Shaping a minibinder against a Photobacterium DUF3630 protein

A surface that mixes oily side chains with charged ones poses two problems: a binder must cover the nonpolar atoms, yet leave the polar ones with water or a new partner. The site on this DUF3630 domain-containing protein from Photobacterium was such a surface. The target's strands carried hydrophobic phenylalanine, isoleucine and valine alongside arginine and glutamate, and its loops added serines and another phenylalanine.

Target sequence: MKRGLIIDNNLTVNKTAILRVEFDSSFIILFFADQTVINICLKQDELHFSSDQAYYLVEAEFKRVQTEIQAYLDSEL

Starting minibinder, 77 residues: PSRAEREELARELAAMVQSPEGRDTLKRLGIDPDNELVVKAADYAITDIDKALEIFDEYPTLERFIRVAVREYLAAQ

Structure prediction before any mutation:
């Protein structure tokens, strides 16, 4: 299992550092033990209330990230 | 969720928009605290709760995001 999760060209995180995850159809929130929070938003949905601090991914990349995180979590069970 | 839970969520949003710590939590989770919909929901939570809940009904992704943000903010108190 790869420990690195590529969010985008500028950010890769270590999957083993993730403390917990909030899944939604339009966002994924990663919580890390060091109090860091990374919010990953489906890009087409961000137009209504979004901030520029989140990571906005197009659908294909959002689903890739979602699938990788879910696979990691399933392997830990 | 019950109407009472949704009303409490709207009231907590209104408090968060006015607090530096609350605004930071919203931004980290990808919610712009100065966004027109967010501001309107927060204002209505104080002045006309039925209208705040109408915004949540129209934008259910916003309500789900706010629920996470309120939970994170309150846990950090």
């Amino acid at each position: 299992m790869k420990r690195g999760l590529i969010i985008d060209n500028n950010l890769t995180v270590n999957k083993t550092a993730i403390l917990r995850v909030e899944f939604d159809s339009s966002f994924i929130i990663l919580f890390f033990a060091d109090q860091t929070v990374i919010n990953i938003c489906l890009k087409q949905d961000e137009l209504h209330f979004s901030s520029d601090q989140a990571y906005y991914l197009v659908e294909a990349e959002f689903k890739r990230v979602q699938t990788e995180i879910q696979a990691y979590l399933d392997s830990e069970l | 969720p019950s109407r009472a839970e949704r009303e409490e969520l709207a009231r907590e949003l209104a408090a968060m928009v006015q607090s530096p710590e609350g605004r930071d939590t919203l931004k980290r989770l990808g919610i712009d605290p100065d966004n027109e919909l967010v501001v309107k929901a927060a204002d209505y939570a104080i002045t006309d709760i039925d209208k705040a809940l109408e915004i949540f009904d129209e934008y259910p992704t916003l309500e789900r995001f706010i629920r996470v943000a309120v939970r994170e903010y309150l846990a950090a108190q």

Every structure and outcome described here was predicted, and none was measured. At the start, the binder's helix 5 lay across target F27 and I29, forming salt bridges to target R20, E22 and D24. Helix 2 and the loop after it met target V37, N39 and the stretch from H48 to S51. Each variant was compared with the parent sequence, meaning the best design up to that point. All swaps were in the binder, and target residues are labelled as such.

On the first prediction, K27->E would make binding no different. K27, in helix 2, had only grazed target S51 and Q53, and the glutamate found no steady partner. A position so peripheral could apparently absorb a charge reversal.

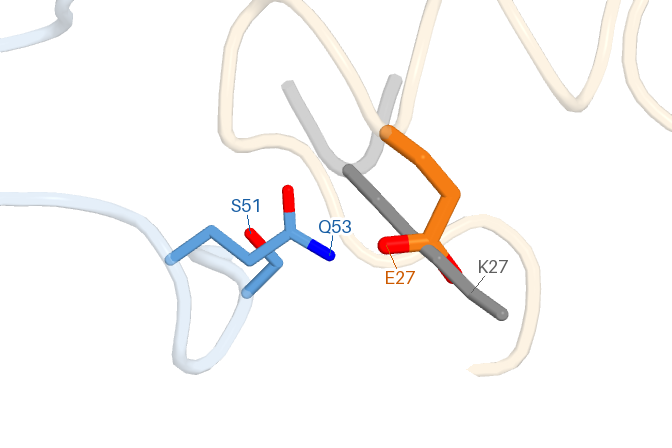
K27->E beside target S51 and Q53, with the old side chain gray, the new one orange and target residues blue. Throughout, dashed lines are the polar contacts of just the one model drawn; only those that persist from model to model count as bonds in the text.

In the variant with N35->Q and E72->I, predicted recognition of the target was far poorer. Loop residue N35 had hydrogen-bonded to the backbone of target H48 and touched target F49, while E72 in helix 5 had paired with target R20 and rested on target F31. Isoleucine could not supply that salt bridge, but no reliable pose emerged and the two effects could not be separated.

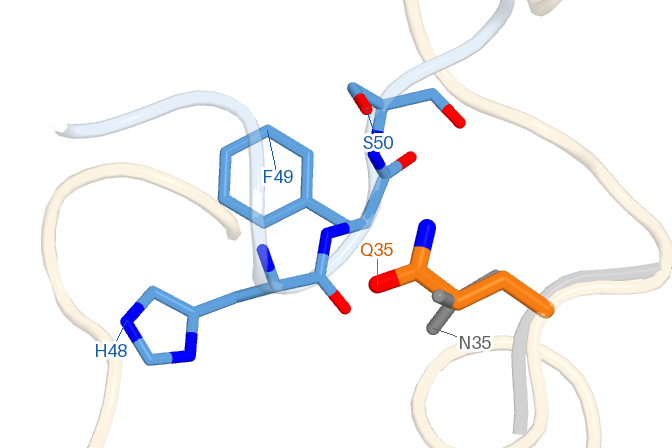
N35->Q laid onto the parent's pose, with target H48, F49 and S50.

Computed binding after K27->R and D32->N was about the same. R27 made no lasting contact. Loop residue N32 kept the aspartate's main-chain hydrogen bond with target F49, a bond that needs no side-chain charge. Its packing against target S51 lapsed, as did some helix 2 packing, at no evident cost.

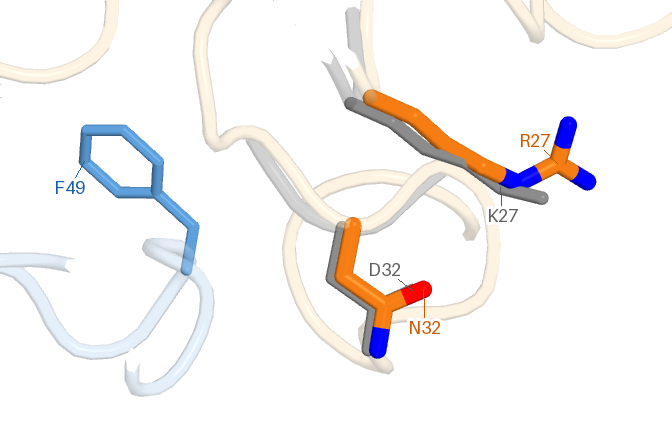
D32->N and K27->R with target F49, the old binder laid onto the new pose.

Together, K27->Y and E72->K reduced the expected affinity. No dependable pose showed whether the tyrosine stayed near target S51 and Q53. Lysine at 72 would have replaced attraction to target R20 with repulsion, a plausible cause of the loss.

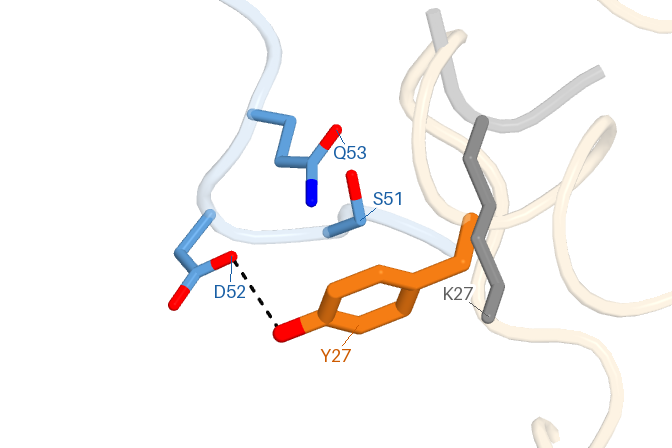
K27->Y with target S51, D52 and Q53.

Grafting R71->F onto the parent sequence loosened its modelled grip. R71, in helix 5, had formed a salt bridge with target E22 despite lying near the like charge of target R20. With phenylalanine the binder could not be placed confidently, suggesting that the bridge had been worth more than the repulsion cost.

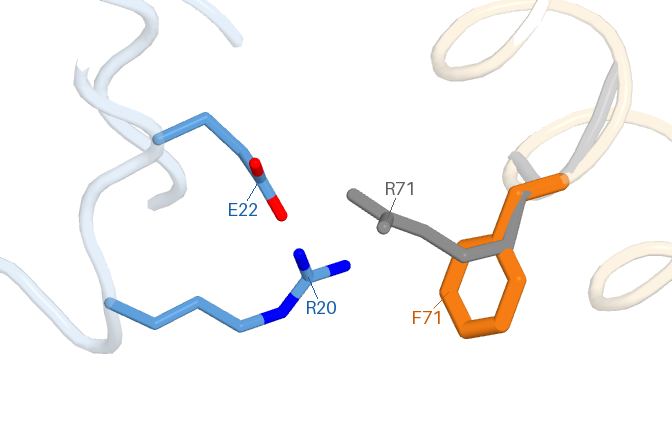
R71->F laid onto the parent's pose, with target R20 and E22.

The binding prediction for G30->Q with F65->W was essentially no change. Loop residue Q30 kept glycine's backbone bond with target S51, added another hydrogen bond to it and reached target N39 and Q53. In helix 5, W65 covered target F27, I29, N39, C41 and F49 as phenylalanine had, and extended to target L47 and S50. The added contacts brought no clear benefit.

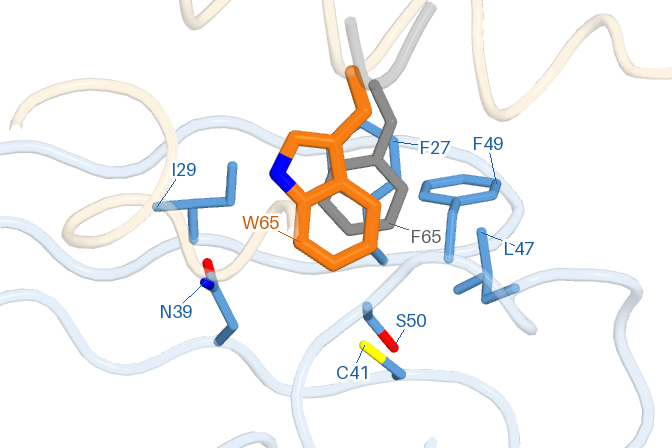
F65->W among target F27, I29, N39, C41, L47, F49 and S50.

As modelled, N35->L would make binding much the same. Leucine gave up the hydrogen bond to the backbone of target H48 but still lay against target F49, so that bond appeared dispensable.

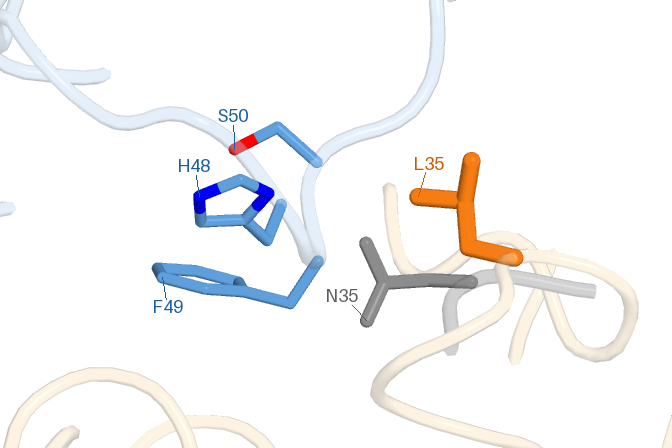
N35->L with target H48, F49 and S50.

In the variant with N35->H and F65->R, predicted recognition was better. H35 packed against target H48 and F49 and hydrogen-bonded to both backbones. R65 gave up target I29 and C41, but kept target F27 and F49 and hydrogen-bonded to target N39, whose backbone-mediated bond shifted from binder L29 to R28. Both new side chains combined packing with polar bonding, and either may have helped. This variant became the parent sequence.

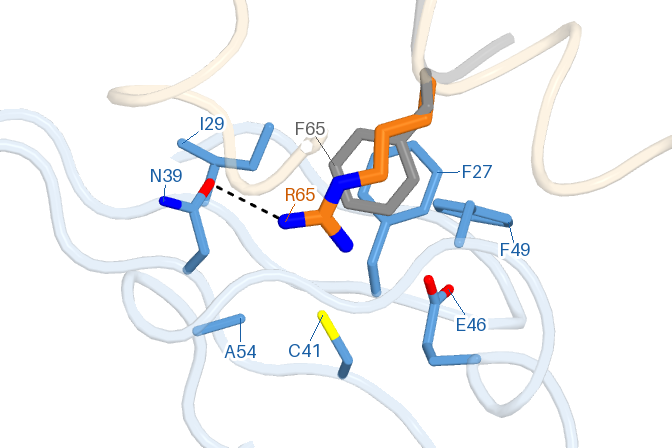
F65->R among target F27, I29, N39, C41 and F49.

Computed binding after G30->A and E72->M was far weaker. G30 had only brushed target N39 and the loop around target S51, and no trustworthy pose showed how alanine fitted. Methionine might have covered target F31, but it had no charge to offer target R20.

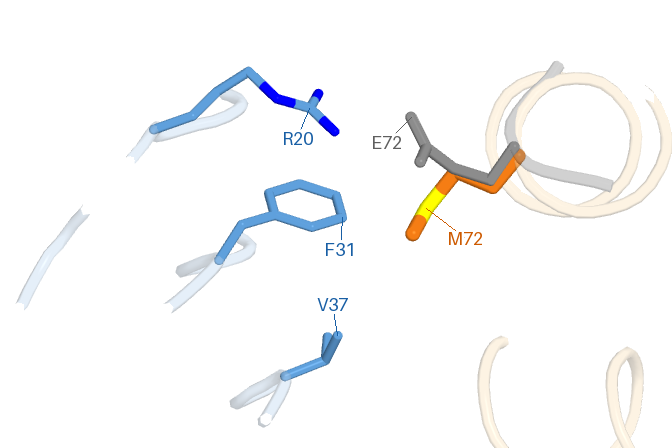
E72->M laid onto the parent's pose, with target R20, F31 and V37.

The swaps K27->E and E72->S reduced the expected affinity. Position 27 remained marginal, whereas the short serine lost both target R20 and F31, and H35 lost its hydrogen bonds. Because K27->E alone had been neutral in the starting design, the missing glutamate at 72 was the likelier cause.

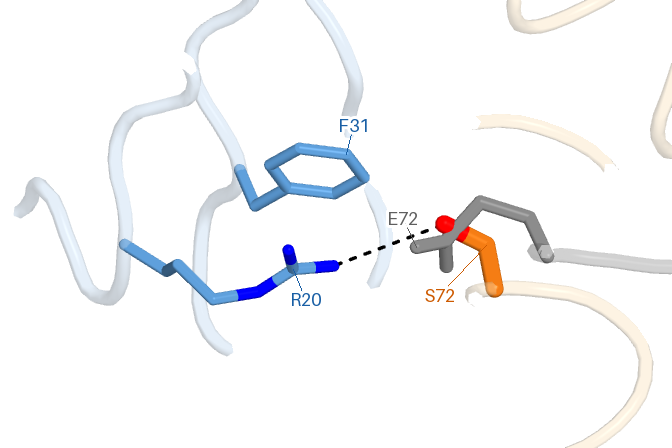
E72->S with target R20 and F31.

Grafting H35->S and R65->V onto the parent sequence loosened its modelled grip. Serine scarcely reached target H48 and F49, and valine kept target F27 but lost target F49 and N39. Both side chains were probably too short to do their predecessors' work.

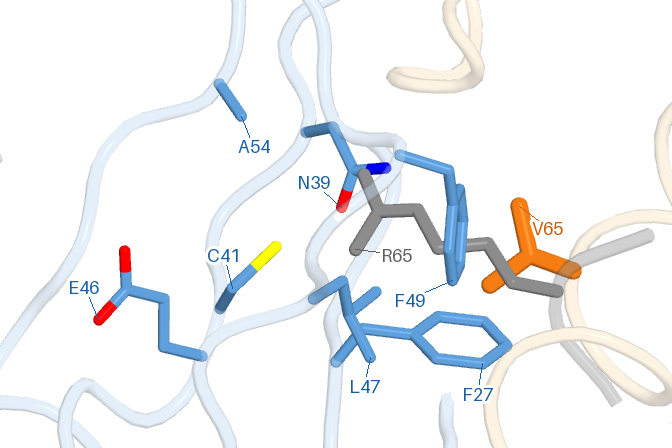
R65->V with target F27, N39, C41 and F49.

The binding prediction for L29->F with T61->S was a gain. In helix 2, F29 retained target I29 and F31 and added target V37, plausibly covering this hydrophobic patch more fully. In helix 5, S61 exchanged threonine's contacts with target S26 and F27 for a hydrogen bond to target E46. Elsewhere, L37 met target L47 and H35 lost its hydrogen bonds. Neither swap was tested alone, and both were carried forward.

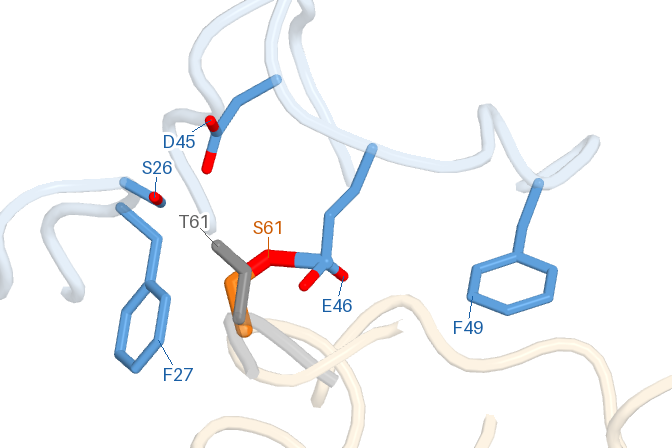
T61->S with target S26, F27, D45 and E46.

On the next prediction, S61->R with V68->R would make binding much weaker. S61 had bonded to target E46, and V68, in helix 5, had sat on target F27 and I29. A long, charged side chain probably suited that nonpolar seat badly, although no credible pose was available to confirm it.

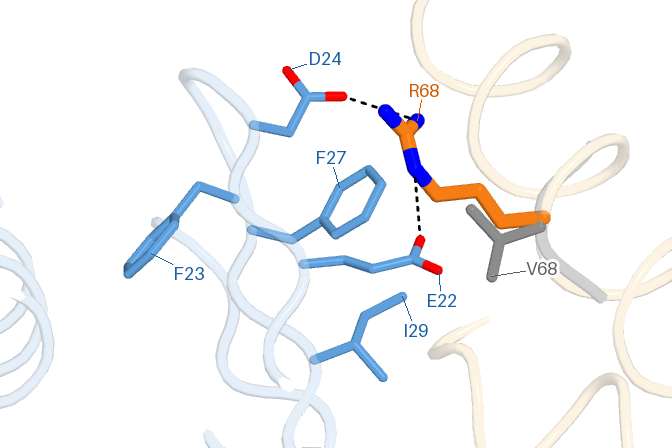
V68->R with target E22, D24, F27 and I29.

In the variant with S61->R and R65->K, predicted recognition was far poorer. R61 traded the bond to target E46 for contact with target S26 and a salt bridge with target D45, while K65 touched target F27 as arginine had. Elsewhere, R28, D32 and L37 lost contacts as K27 and F29 gained some. The interface may have shifted unfavorably, but the contacts did not explain so large a loss.

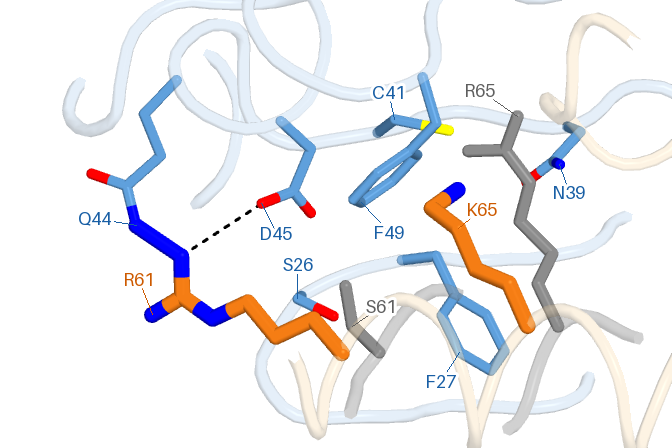
S61->R and R65->K with target S26, F27, D45 and F49.

Computed binding after R65->L and V68->L was much weaker. Both original residues had leaned on target F27, and V68 also on target I29. The leucines yielded no reliable pose, suggesting that this patch demanded a particular shape as well as hydrophobicity.

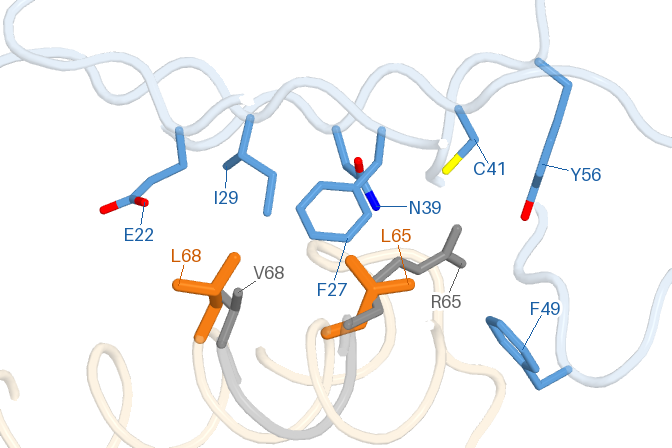
R65->L and V68->L with target E22, F27, I29 and F49.

The L62->F swap enhanced the expected affinity. L62, in helix 5, had touched target F49 and made a backbone hydrogen bond to target E46. F62 kept only the contact with target F49, now between two aromatic rings, which may have fitted better. Binder L37 moved onto target F49 as D32 and V38 left it, Y59 met target H48, and V68 reached target E22. The swap entered the parent sequence.

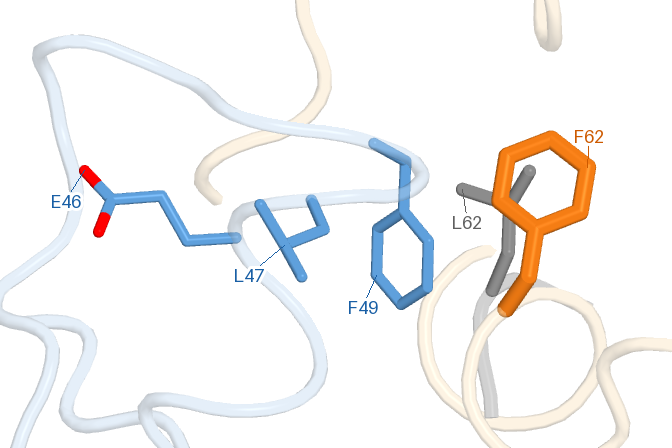
L62->F with target E46, L47 and F49.

Grafting G30->T and L37->V onto the parent sequence greatly loosened its modelled grip. Threonine pressed against target N39 and A54, where glycine had made little contact. In helix 3, V37 met target L47 instead of F49, and Y59 left target H48. Since glutamine had been tolerated at 30, threonine's branching or the shorter residue at 37 seemed a likelier cause than the loss of glycine itself.

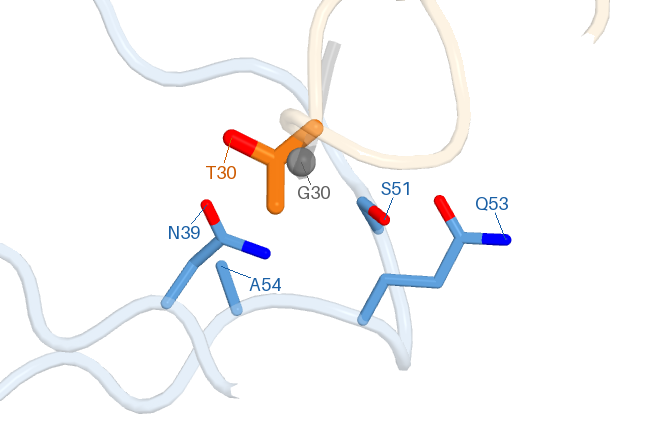
G30->T with target N39, S51, Q53 and A54.

The best design overall carried L29->F, N35->H, T61->S, L62->F and F65->R. It was predicted to bind far better than the start, with a confidently modelled interface.

Final sequence: PSRAEREELARELAAMVQSPEGRDTLKRFGIDPDHELVVKAADYAITDIDKALEIFDEYPSFERRIRVAVREYLAAQ

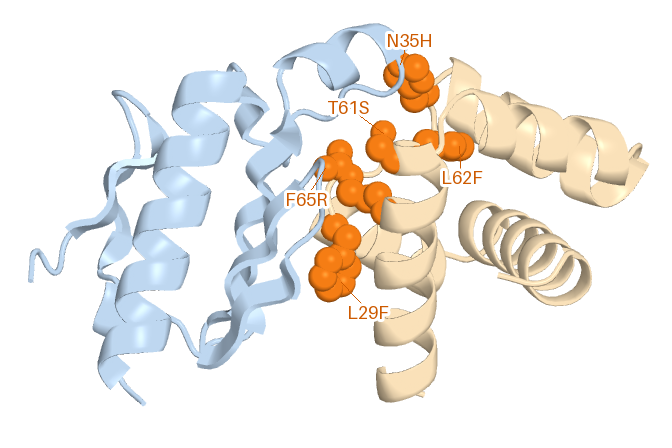
The final complex, with the target pale blue, the binder pale orange and side chains that differ from the start as orange spheres.

The predictions favored a binder that covered the target's hydrophobic residues while keeping its charges paired. Phenylalanine at 62, the only gain isolated by a single swap, joined H35 and L37 around target F49. Phenylalanine at 29 covered target I29, F31 and V37, with R28 bonding to target Q35 and N39 alongside. Compact V68 and long R65 sat on target F27, and small, polar S61 bonded to target D45 in the final model. R64, R71 and E72 supplied opposite charges to target D24, E22 and R20, respectively, although R64 was never varied. Position 27 appeared to matter little.

The clearest thing to avoid was giving up the charged partners at 71 and 72, since every such variant was predicted to bind worse. On the less direct evidence of paired swaps, the predictions also disfavored larger residues at 68, arginine at 61, valine, leucine or lysine at 65, alanine or threonine at 30, serine or glutamine at 35, and valine at 37.